A phenylalanine on a β-strand near the C-terminus of the target lay in the middle of the binding site, with other hydrophobic side chains nearby and acidic loops around them. The target was LptC, the periplasmic protein of the lipopolysaccharide export ABC transporter, from an unclassified member of the Flavobacteriales.

Target sequence, possibly a single domain of the protein: MKELSSEQVTRFFLFILIFSCNNESIIKDFSNDENYSIETTTNASITHTINGKLKAKIDVGKMERFNKNQIIYLSEGVKLNFYNNNTITSTLTSEKAEIDEEKNLLKALINVTLTDKVEKILNSSSLVWDRNSDDVYTKENVTIKTNDEVIYGSGFKSDSKFEKYHINDVKGNFSFNVED

Starting design, a 66-residue minibinder: MRTLTLTIEGPASADFETVGHVSIKRFRIPLPDENLYIEIEEVTIRNPDGDEIARLRVKKTLEPKQ

Predicted structure:
């Protein structure tokens, strides 16, 4: 025990224990920072609208809220459909996700895919959807498979429709048809 | 008809966009010693059946953007 003077440390510890005559203070000091779920829903669906129009629908196996932050934890399979004019434009899947309600971000985690309507498939370890800007991005490695090529890279940014995207460090073979 | 393959192994960046039947591929390839880059842009137009009906390729040498 490499503590202060024994007498001051003893009184300080005893004073803390006396203050924990408010029992819940002591319990919180030792175990209260654990992430106890205060709300758990299984097989949940979350709908996001913009100006009354459907923008996204998220289906998850488990949804959890905790007191300590404004983050919704999604697990046991996450499927997010993006919409435009009531038509799905792209689909994001992952094993887990987190919704940061304060920052308006959805972070998809673990075996993340983003698939558009025309057979483009992105794979990554994580993707973030900024619900304000409608950007979908990651700094992680990505693999994008199209009908024509396989694209590798790191640093990805797209719209939610997966129609326009940028890759910071790109690799791959890109075919161009040349007519005589 | 011949297929030209551009192999990129980095460092390079790319932008891709599809609007309707128009596809755009844009690659930015840095020149190693001049703080310049080459931009290759290809625009492809397809019919509703997916057949290519037009193509335009533009190459530029540019200074890096901030």

All structures and effects were computed rather than measured, each effect reflecting how a structure-predicting model rated the interface.

In the starting model, binder strand 1 paired its backbone with the target segment from G172 to V178, and binder strand 2 ran along target E163 to N168. Strands 3, 4 and 5 of the binder added side-chain contacts. A script chose the substitutions, and each variant was built from the running best and compared with it.

The first variant, G10L, altered a glycine in the binder loop between strands 1 and 2, which only grazed target D169, V170 and K171. It scored far below the starting design and was dropped. The model could not place the variant on the target with confidence, so no new contacts could be assigned. Glycine permits backbone angles that are costly for other residues, and this turn may have needed that freedom or lacked room for a side chain.

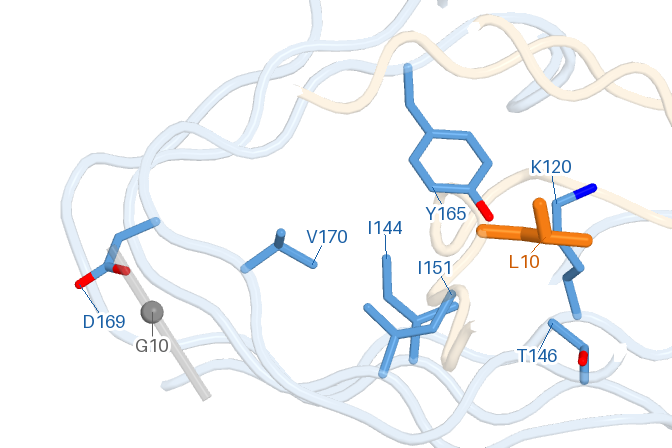
G10L is laid onto the earlier design's pose near target I151, Y165, D169 and V170, with the old side chain in gray, the new one in orange and target residues in blue. Each close-up shows one of several predicted models, with close polar atoms joined by dashes; the text goes by what most predictions agree on, which may be fewer bonds.

G10V put a smaller, β-branched side chain at the same position on the fringe of target D169 to K171. This variant also fell far below the starting design, which remained the running best. Again no reliable binding arrangement emerged. That side chains of different size and shape failed alike suggested that the loss of glycine itself was the problem, although both were hydrophobic and neither was very small.

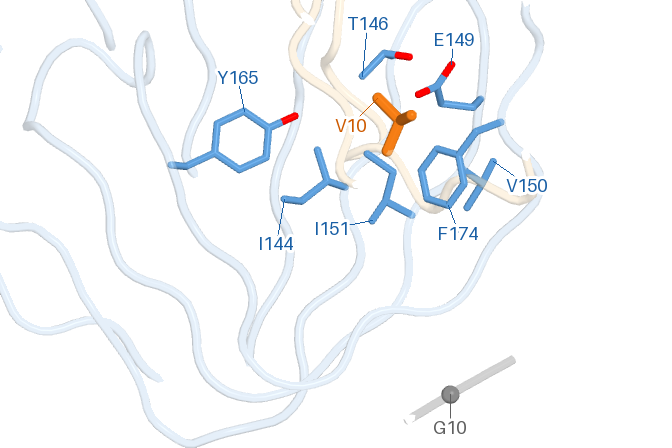
G10V is superimposed on the earlier design's pose, with target residues including I144, T146, I151, Y165 and F174.

On binder strand 5, R57V replaced an arginine that made only glancing contact with target F176, N177 and V178. The modelled interface improved, and the variant became the running best. V57 packed against target F176, and binder I8 gained a contact with target K171. In this background, a compact nonpolar side chain probably sat more readily beside the aromatic ring than a long, flexible, charged one.

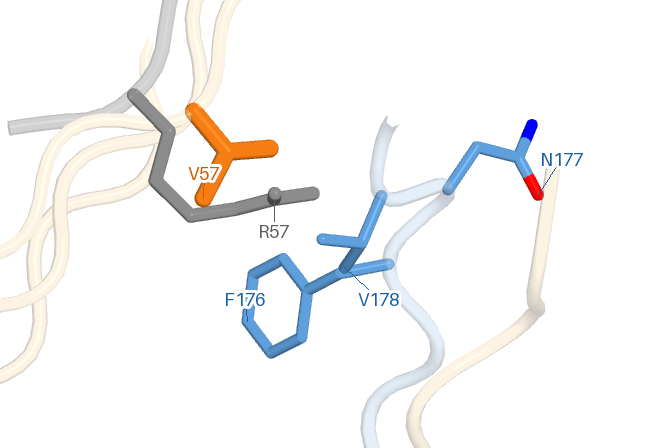
R57V is shown with target F176, N177 and V178.

M1S/A14L/D15N changed the binder's N-terminus and strand 2 together. M1 had rested against target N177, A14 had made backbone hydrogen bonds to target H166 and I167 while touching V170, and D15 had both packed against and hydrogen-bonded to target H166. The variant was expected to be a much weaker binder and was discarded. Its placement was too uncertain to interpret. Removing a negative charge beside the histidine was one possible cause, but the effects of the three substitutions could not be separated.

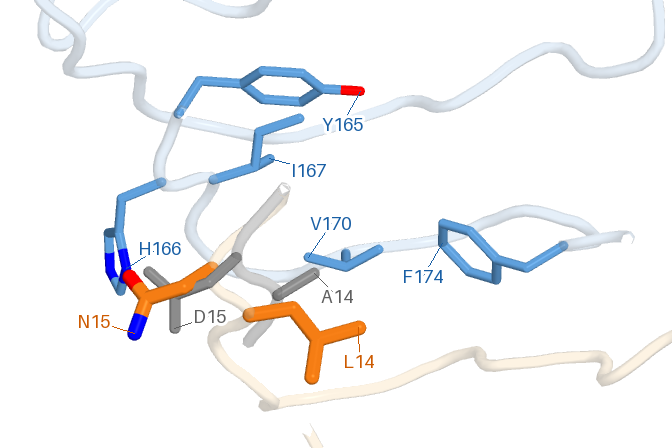
A14L and D15N are shown with target Y165, H166, I167, V170 and F174.

T18I altered a threonine further along binder strand 2, whose backbone was hydrogen-bonded to that of target E163. It scored below the running best, and threonine was kept. I18 made the same backbone bond, so the contacts did not explain the loss. A small polar side chain may simply have been better suited to the surroundings of an acidic loop residue.

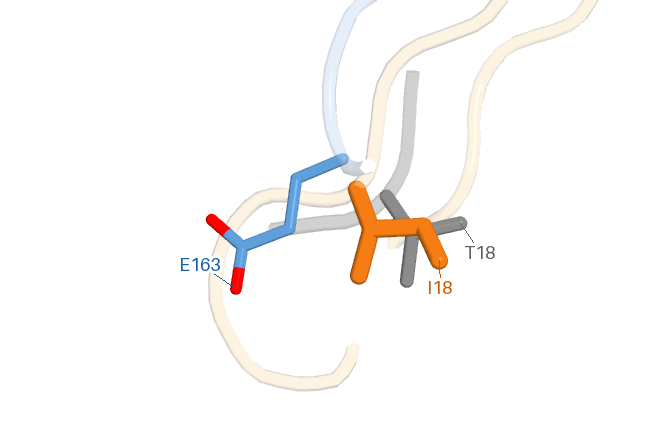
T18I is shown beside target E163.

S13F placed an aromatic ring on binder strand 2, where serine had touched target N168. The modelled interface was about as good as before, and the substitution was not retained. F13 lay against target H166 as well as N168, binder A12 gained a backbone hydrogen bond with target D169, and binder F16 reached target I167. The position evidently had room for a large side chain, but the added contacts brought no clear benefit.

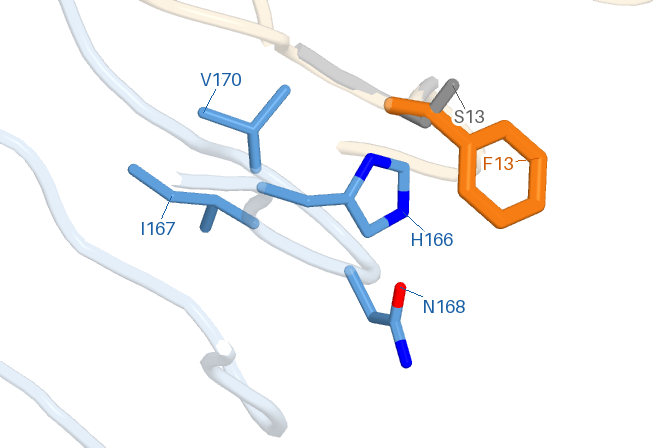
S13F is shown with target H166, I167, N168 and V170.

A14Y enlarged the neighbouring binder alanine, which touched target V170 and bonded through its backbone to H166 and I167. The variant scored about level with the running best, which stayed unchanged. Y14 kept the backbone bonds and spread across target I151, Y165, I167 and V170. Meanwhile, binder S13 lost contact with target N168, and binder F16 with target I151. The tyrosine may have partly displaced existing packing, leaving little net gain.

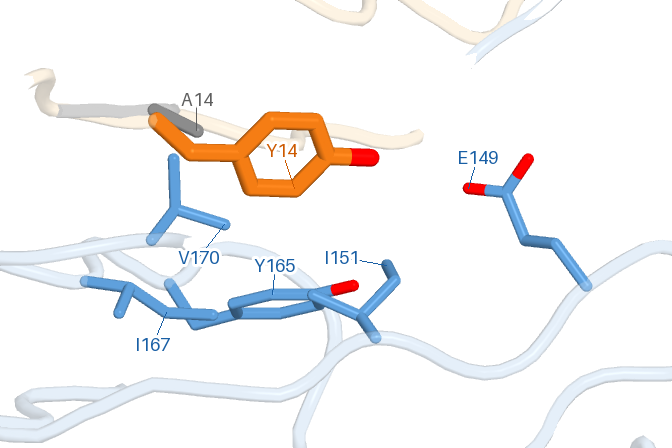
A14Y is shown among target E149, I151, Y165, I167 and V170.

D15E/K25E lengthened the binder aspartate that hydrogen-bonded to target H166 and reversed the charge of the strand 3 lysine that formed a salt bridge with target E149. The modelled interface deteriorated sharply, and neither substitution was kept. No trustworthy complex was predicted. Repulsion between the new glutamate at position 25 and target E149 was a plausible cause, but a poorer fit of the longer side chain against H166 could also have contributed.

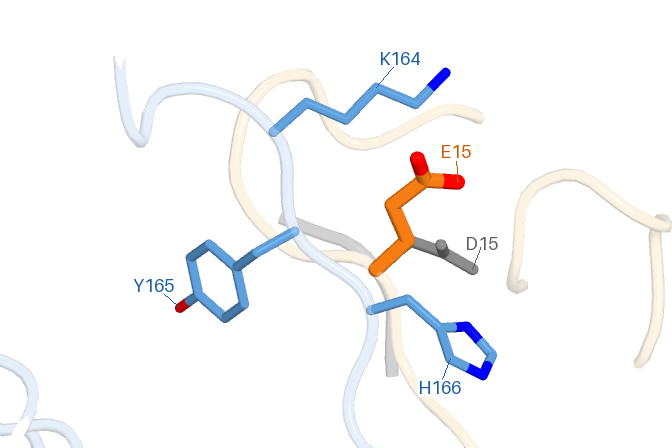
D15E is shown with target K164, Y165 and H166.

L4I/A14L made one change in each of the paired strands. Binder L4 had bonded to the backbone of target F176 and touched V178, while binder A14 lay against target V170 and bonded to H166 and I167. This variant was expected to be a stronger binder and became the running best. I4 reproduced the contacts of leucine. L14 kept the backbone bond with target I167, though not the one to H166, and covered I151, Y165, I167 and V170. Binder I8 lost its contact with target K171, and binder F16 its contact with target I151.

Leucine may have fitted this hydrophobic patch better than tyrosine, which had reached the same residues without benefit, but a contribution from L4I could not be excluded. The result also suggested that A14L alone had not been responsible for the failure of M1S/A14L/D15N.

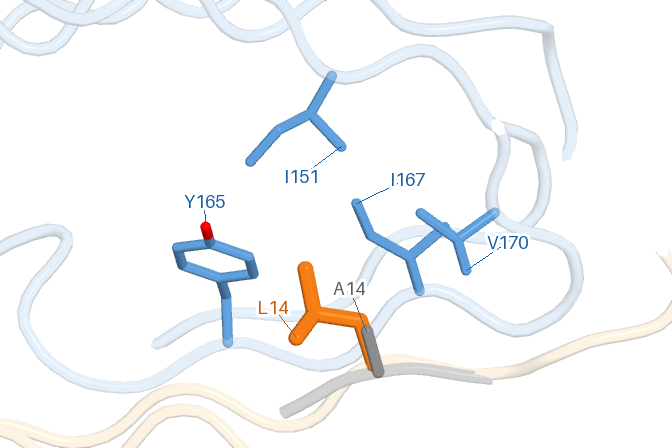
A14L is shown with target I151, Y165, I167 and V170.

I4T/L6I changed two residues on the same face of binder strand 1. I4 had paired with target F176 and touched V178, and L6 had paired with target F174 and touched F176. The variant scored far below the running best and was set aside. The model found no dependable way to dock it. Threonine would have made the surface facing V178 more polar, and branching at position 6 might have disturbed packing near the phenylalanines, but neither substitution was tested alone.

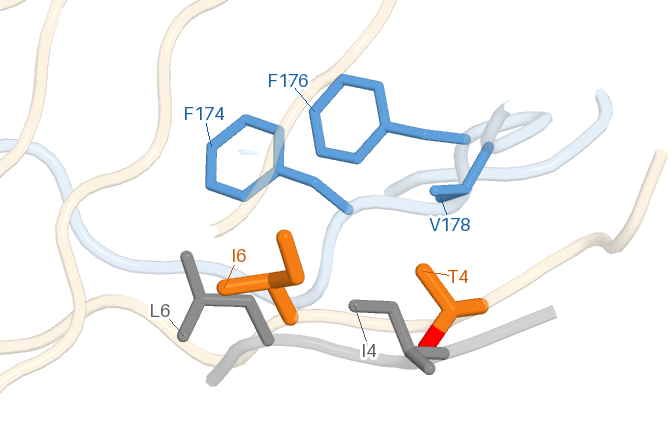
I4T and L6I are shown with target F174, F176 and V178.

S13T/I53T/A54S combined a change at the binder serine touching target N168 with two on strand 5, where neither original residue had a persistent target contact. The modelled interface improved, and all three were carried forward. T13 touched target H166 and N168, whereas T53 and S54 still made no consistent contact. Around target F176, binder L56 came into contact as binder I40 and V57 lost it, and binder E52 came close to the like-charged target D148. Threonine's preference for β-strands or a shift of strand 5 could have helped, but no single substitution could be credited.

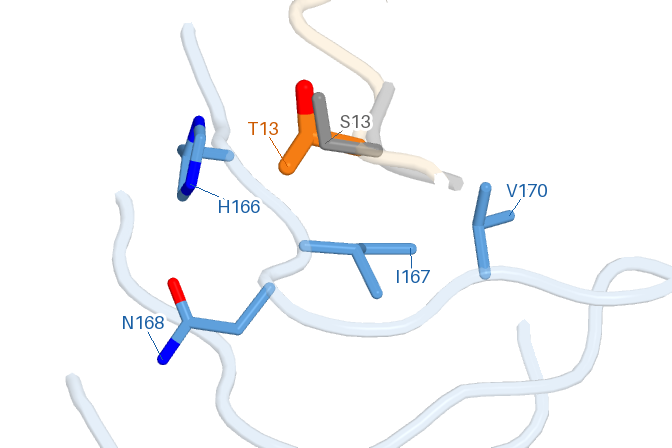
S13T is shown with target H166, I167, N168 and V170.

V57R restored the original arginine at a binder position that by now had no lasting contact with the target. Predicted binding was essentially unchanged, and valine stayed in the running best. The arginine did not engage the target either. The earlier advantage of valine therefore seemed to depend on context, perhaps fading once binder L56 had taken over the contact with target F176.

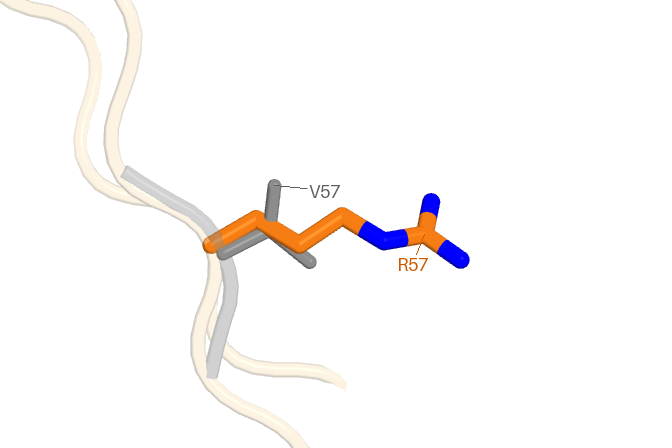
V57R is shown with no target residue close enough to be drawn.

On binder strand 4, E42T replaced a glutamate that lay against target F176. The variant scored above the running best and succeeded it. T42 kept the contact with F176, while binder L6 lost its own. Binder M1 gained contacts with target V178 and E179, and binder F16 with target E163. A short, neutral side chain bearing a methyl group was probably a better neighbour for the aromatic ring than a carboxylate, and removing a negative charge may also have suited this acidic region.

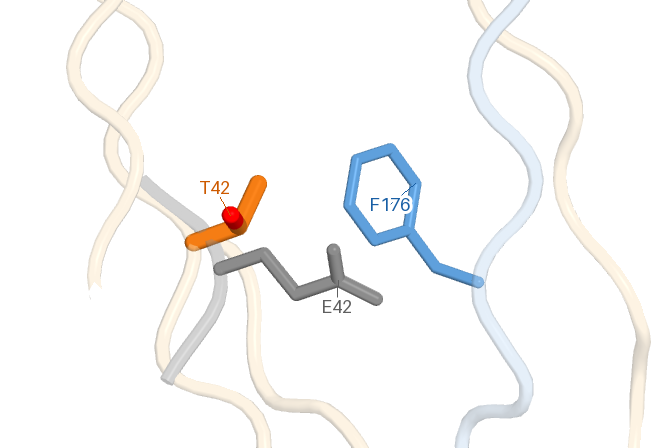
E42T is shown beside target F176.

F27Q exchanged the strand 3 phenylalanine of the binder, which packed against target F174, for a polar amide. The result was expected to be a far weaker binder, so phenylalanine was retained. The complex could no longer be modelled with confidence. The contact between the two rings probably formed part of the hydrophobic centre of the interface, although F27 may also have supported the binder's own fold.

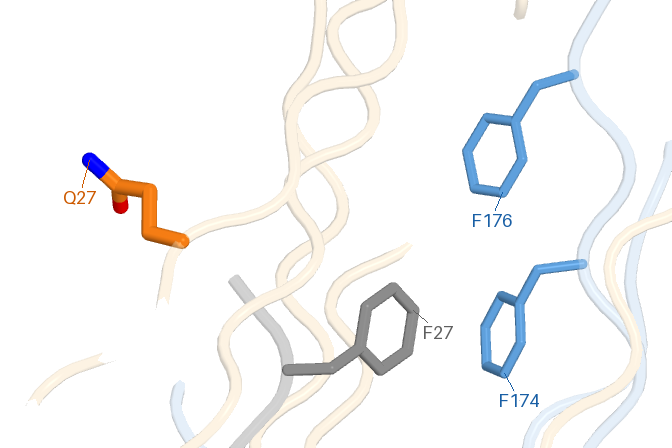
F27Q is laid onto the earlier design's pose beside target F174 and F176.

E9Y changed a binder loop glutamate that only brushed target V170 and K171. It made no appreciable difference to the modelled interface and was not adopted. Y9 stayed just as marginal to the same residues. Unlike the adjacent glycine, this position seemed to tolerate a large change in chemistry, probably because its side chain remained largely outside the interface.

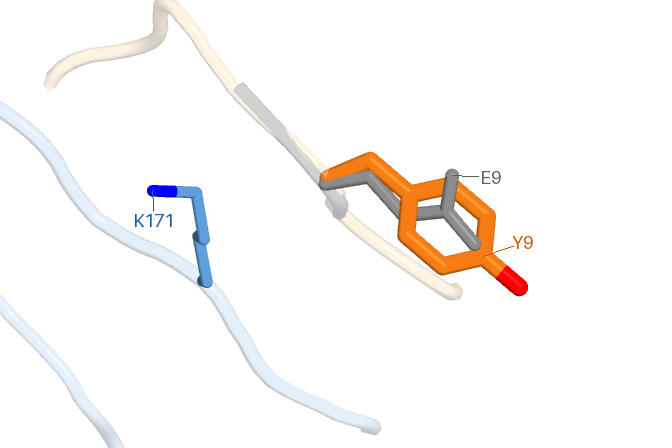
E9Y is shown near target K171.

I8R introduced a charge on binder strand 1, where isoleucine had packed against target V170, K171 and F174 and paired with the backbone of G172. The modelled interface deteriorated greatly, and the substitution was rejected. R8 only skimmed those residues, and the backbone bond was gone. Binder M1, T18 and K25 lost their packing against target V178, E163 and F174, respectively, although binder I40 regained target F176. The hydrophobic patch was probably unable to accommodate a long charged side chain, and the disturbance appeared to spread along the interface.

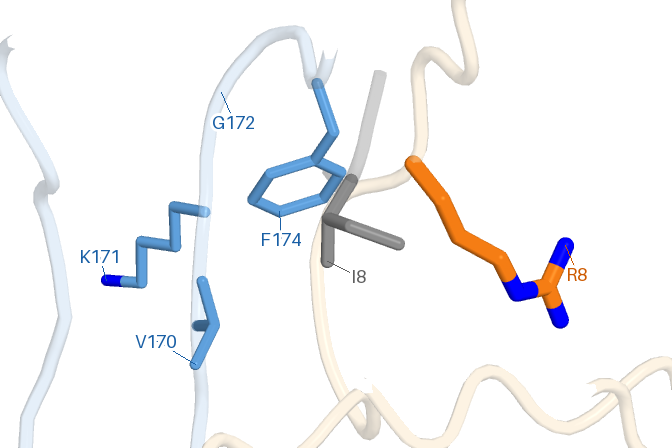
I8R is shown with target V170, K171, G172 and F174.

The best design overall was the one produced by E42T, which carried L4I/S13T/A14L/E42T/I53T/A54S/R57V. It scored far above the starting design, and its interface was predicted with confidence.

Final sequence: MRTITLTIEGPATLDFETVGHVSIKRFRIPLPDENLYIEIETVTIRNPDGDETSRLVVKKTLEPKQ

In this model strand 5 lay against the target, with binder T53 touching target E179, binder S54 and L56 touching target F176, and S54 pairing with the backbone of target N177. Binder R2, K25 and R46 formed salt bridges with target D180, E149 and E119, respectively.

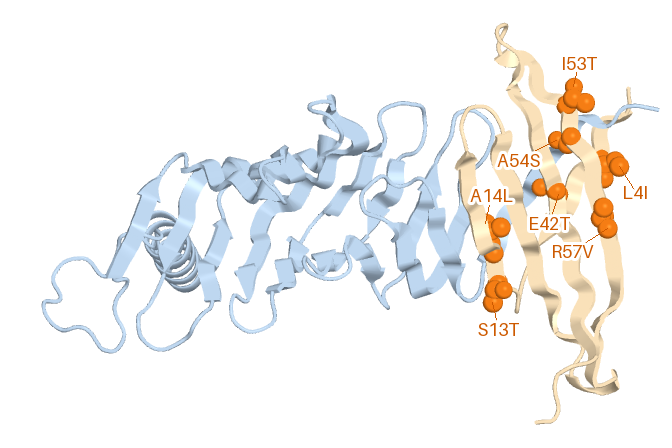
The final complex is shown with the target in pale blue, the binder in pale orange and the side chains that differ from the start as orange spheres.

Taken together, the predictions favored a binder that paired one strand with target G172 to V178 and another with target E163 to I167, and covered the nonpolar surface between them. The clearest side-chain preferences were for a hydrophobic residue at binder position 8, against target V170 and F174, and for phenylalanine at position 27, also against F174. Aliphatic residues at positions 4, 6 and 14 were favored too, though that evidence came from combined substitutions. Target F176 was best served by uncharged neighbours such as binder T42 and L56. At the rim, the favored designs kept binder D15 by target H166, T18 by target E163 and basic residues opposite the acidic loops, whereas positions 9 and 13, and eventually 57, tolerated quite different side chains. The predictions disfavored replacing the loop glycine at position 10 with leucine or valine, placing charged or polar groups at positions 8 and 27, putting isoleucine at position 18 and, less certainly, presenting an acidic residue to target E149.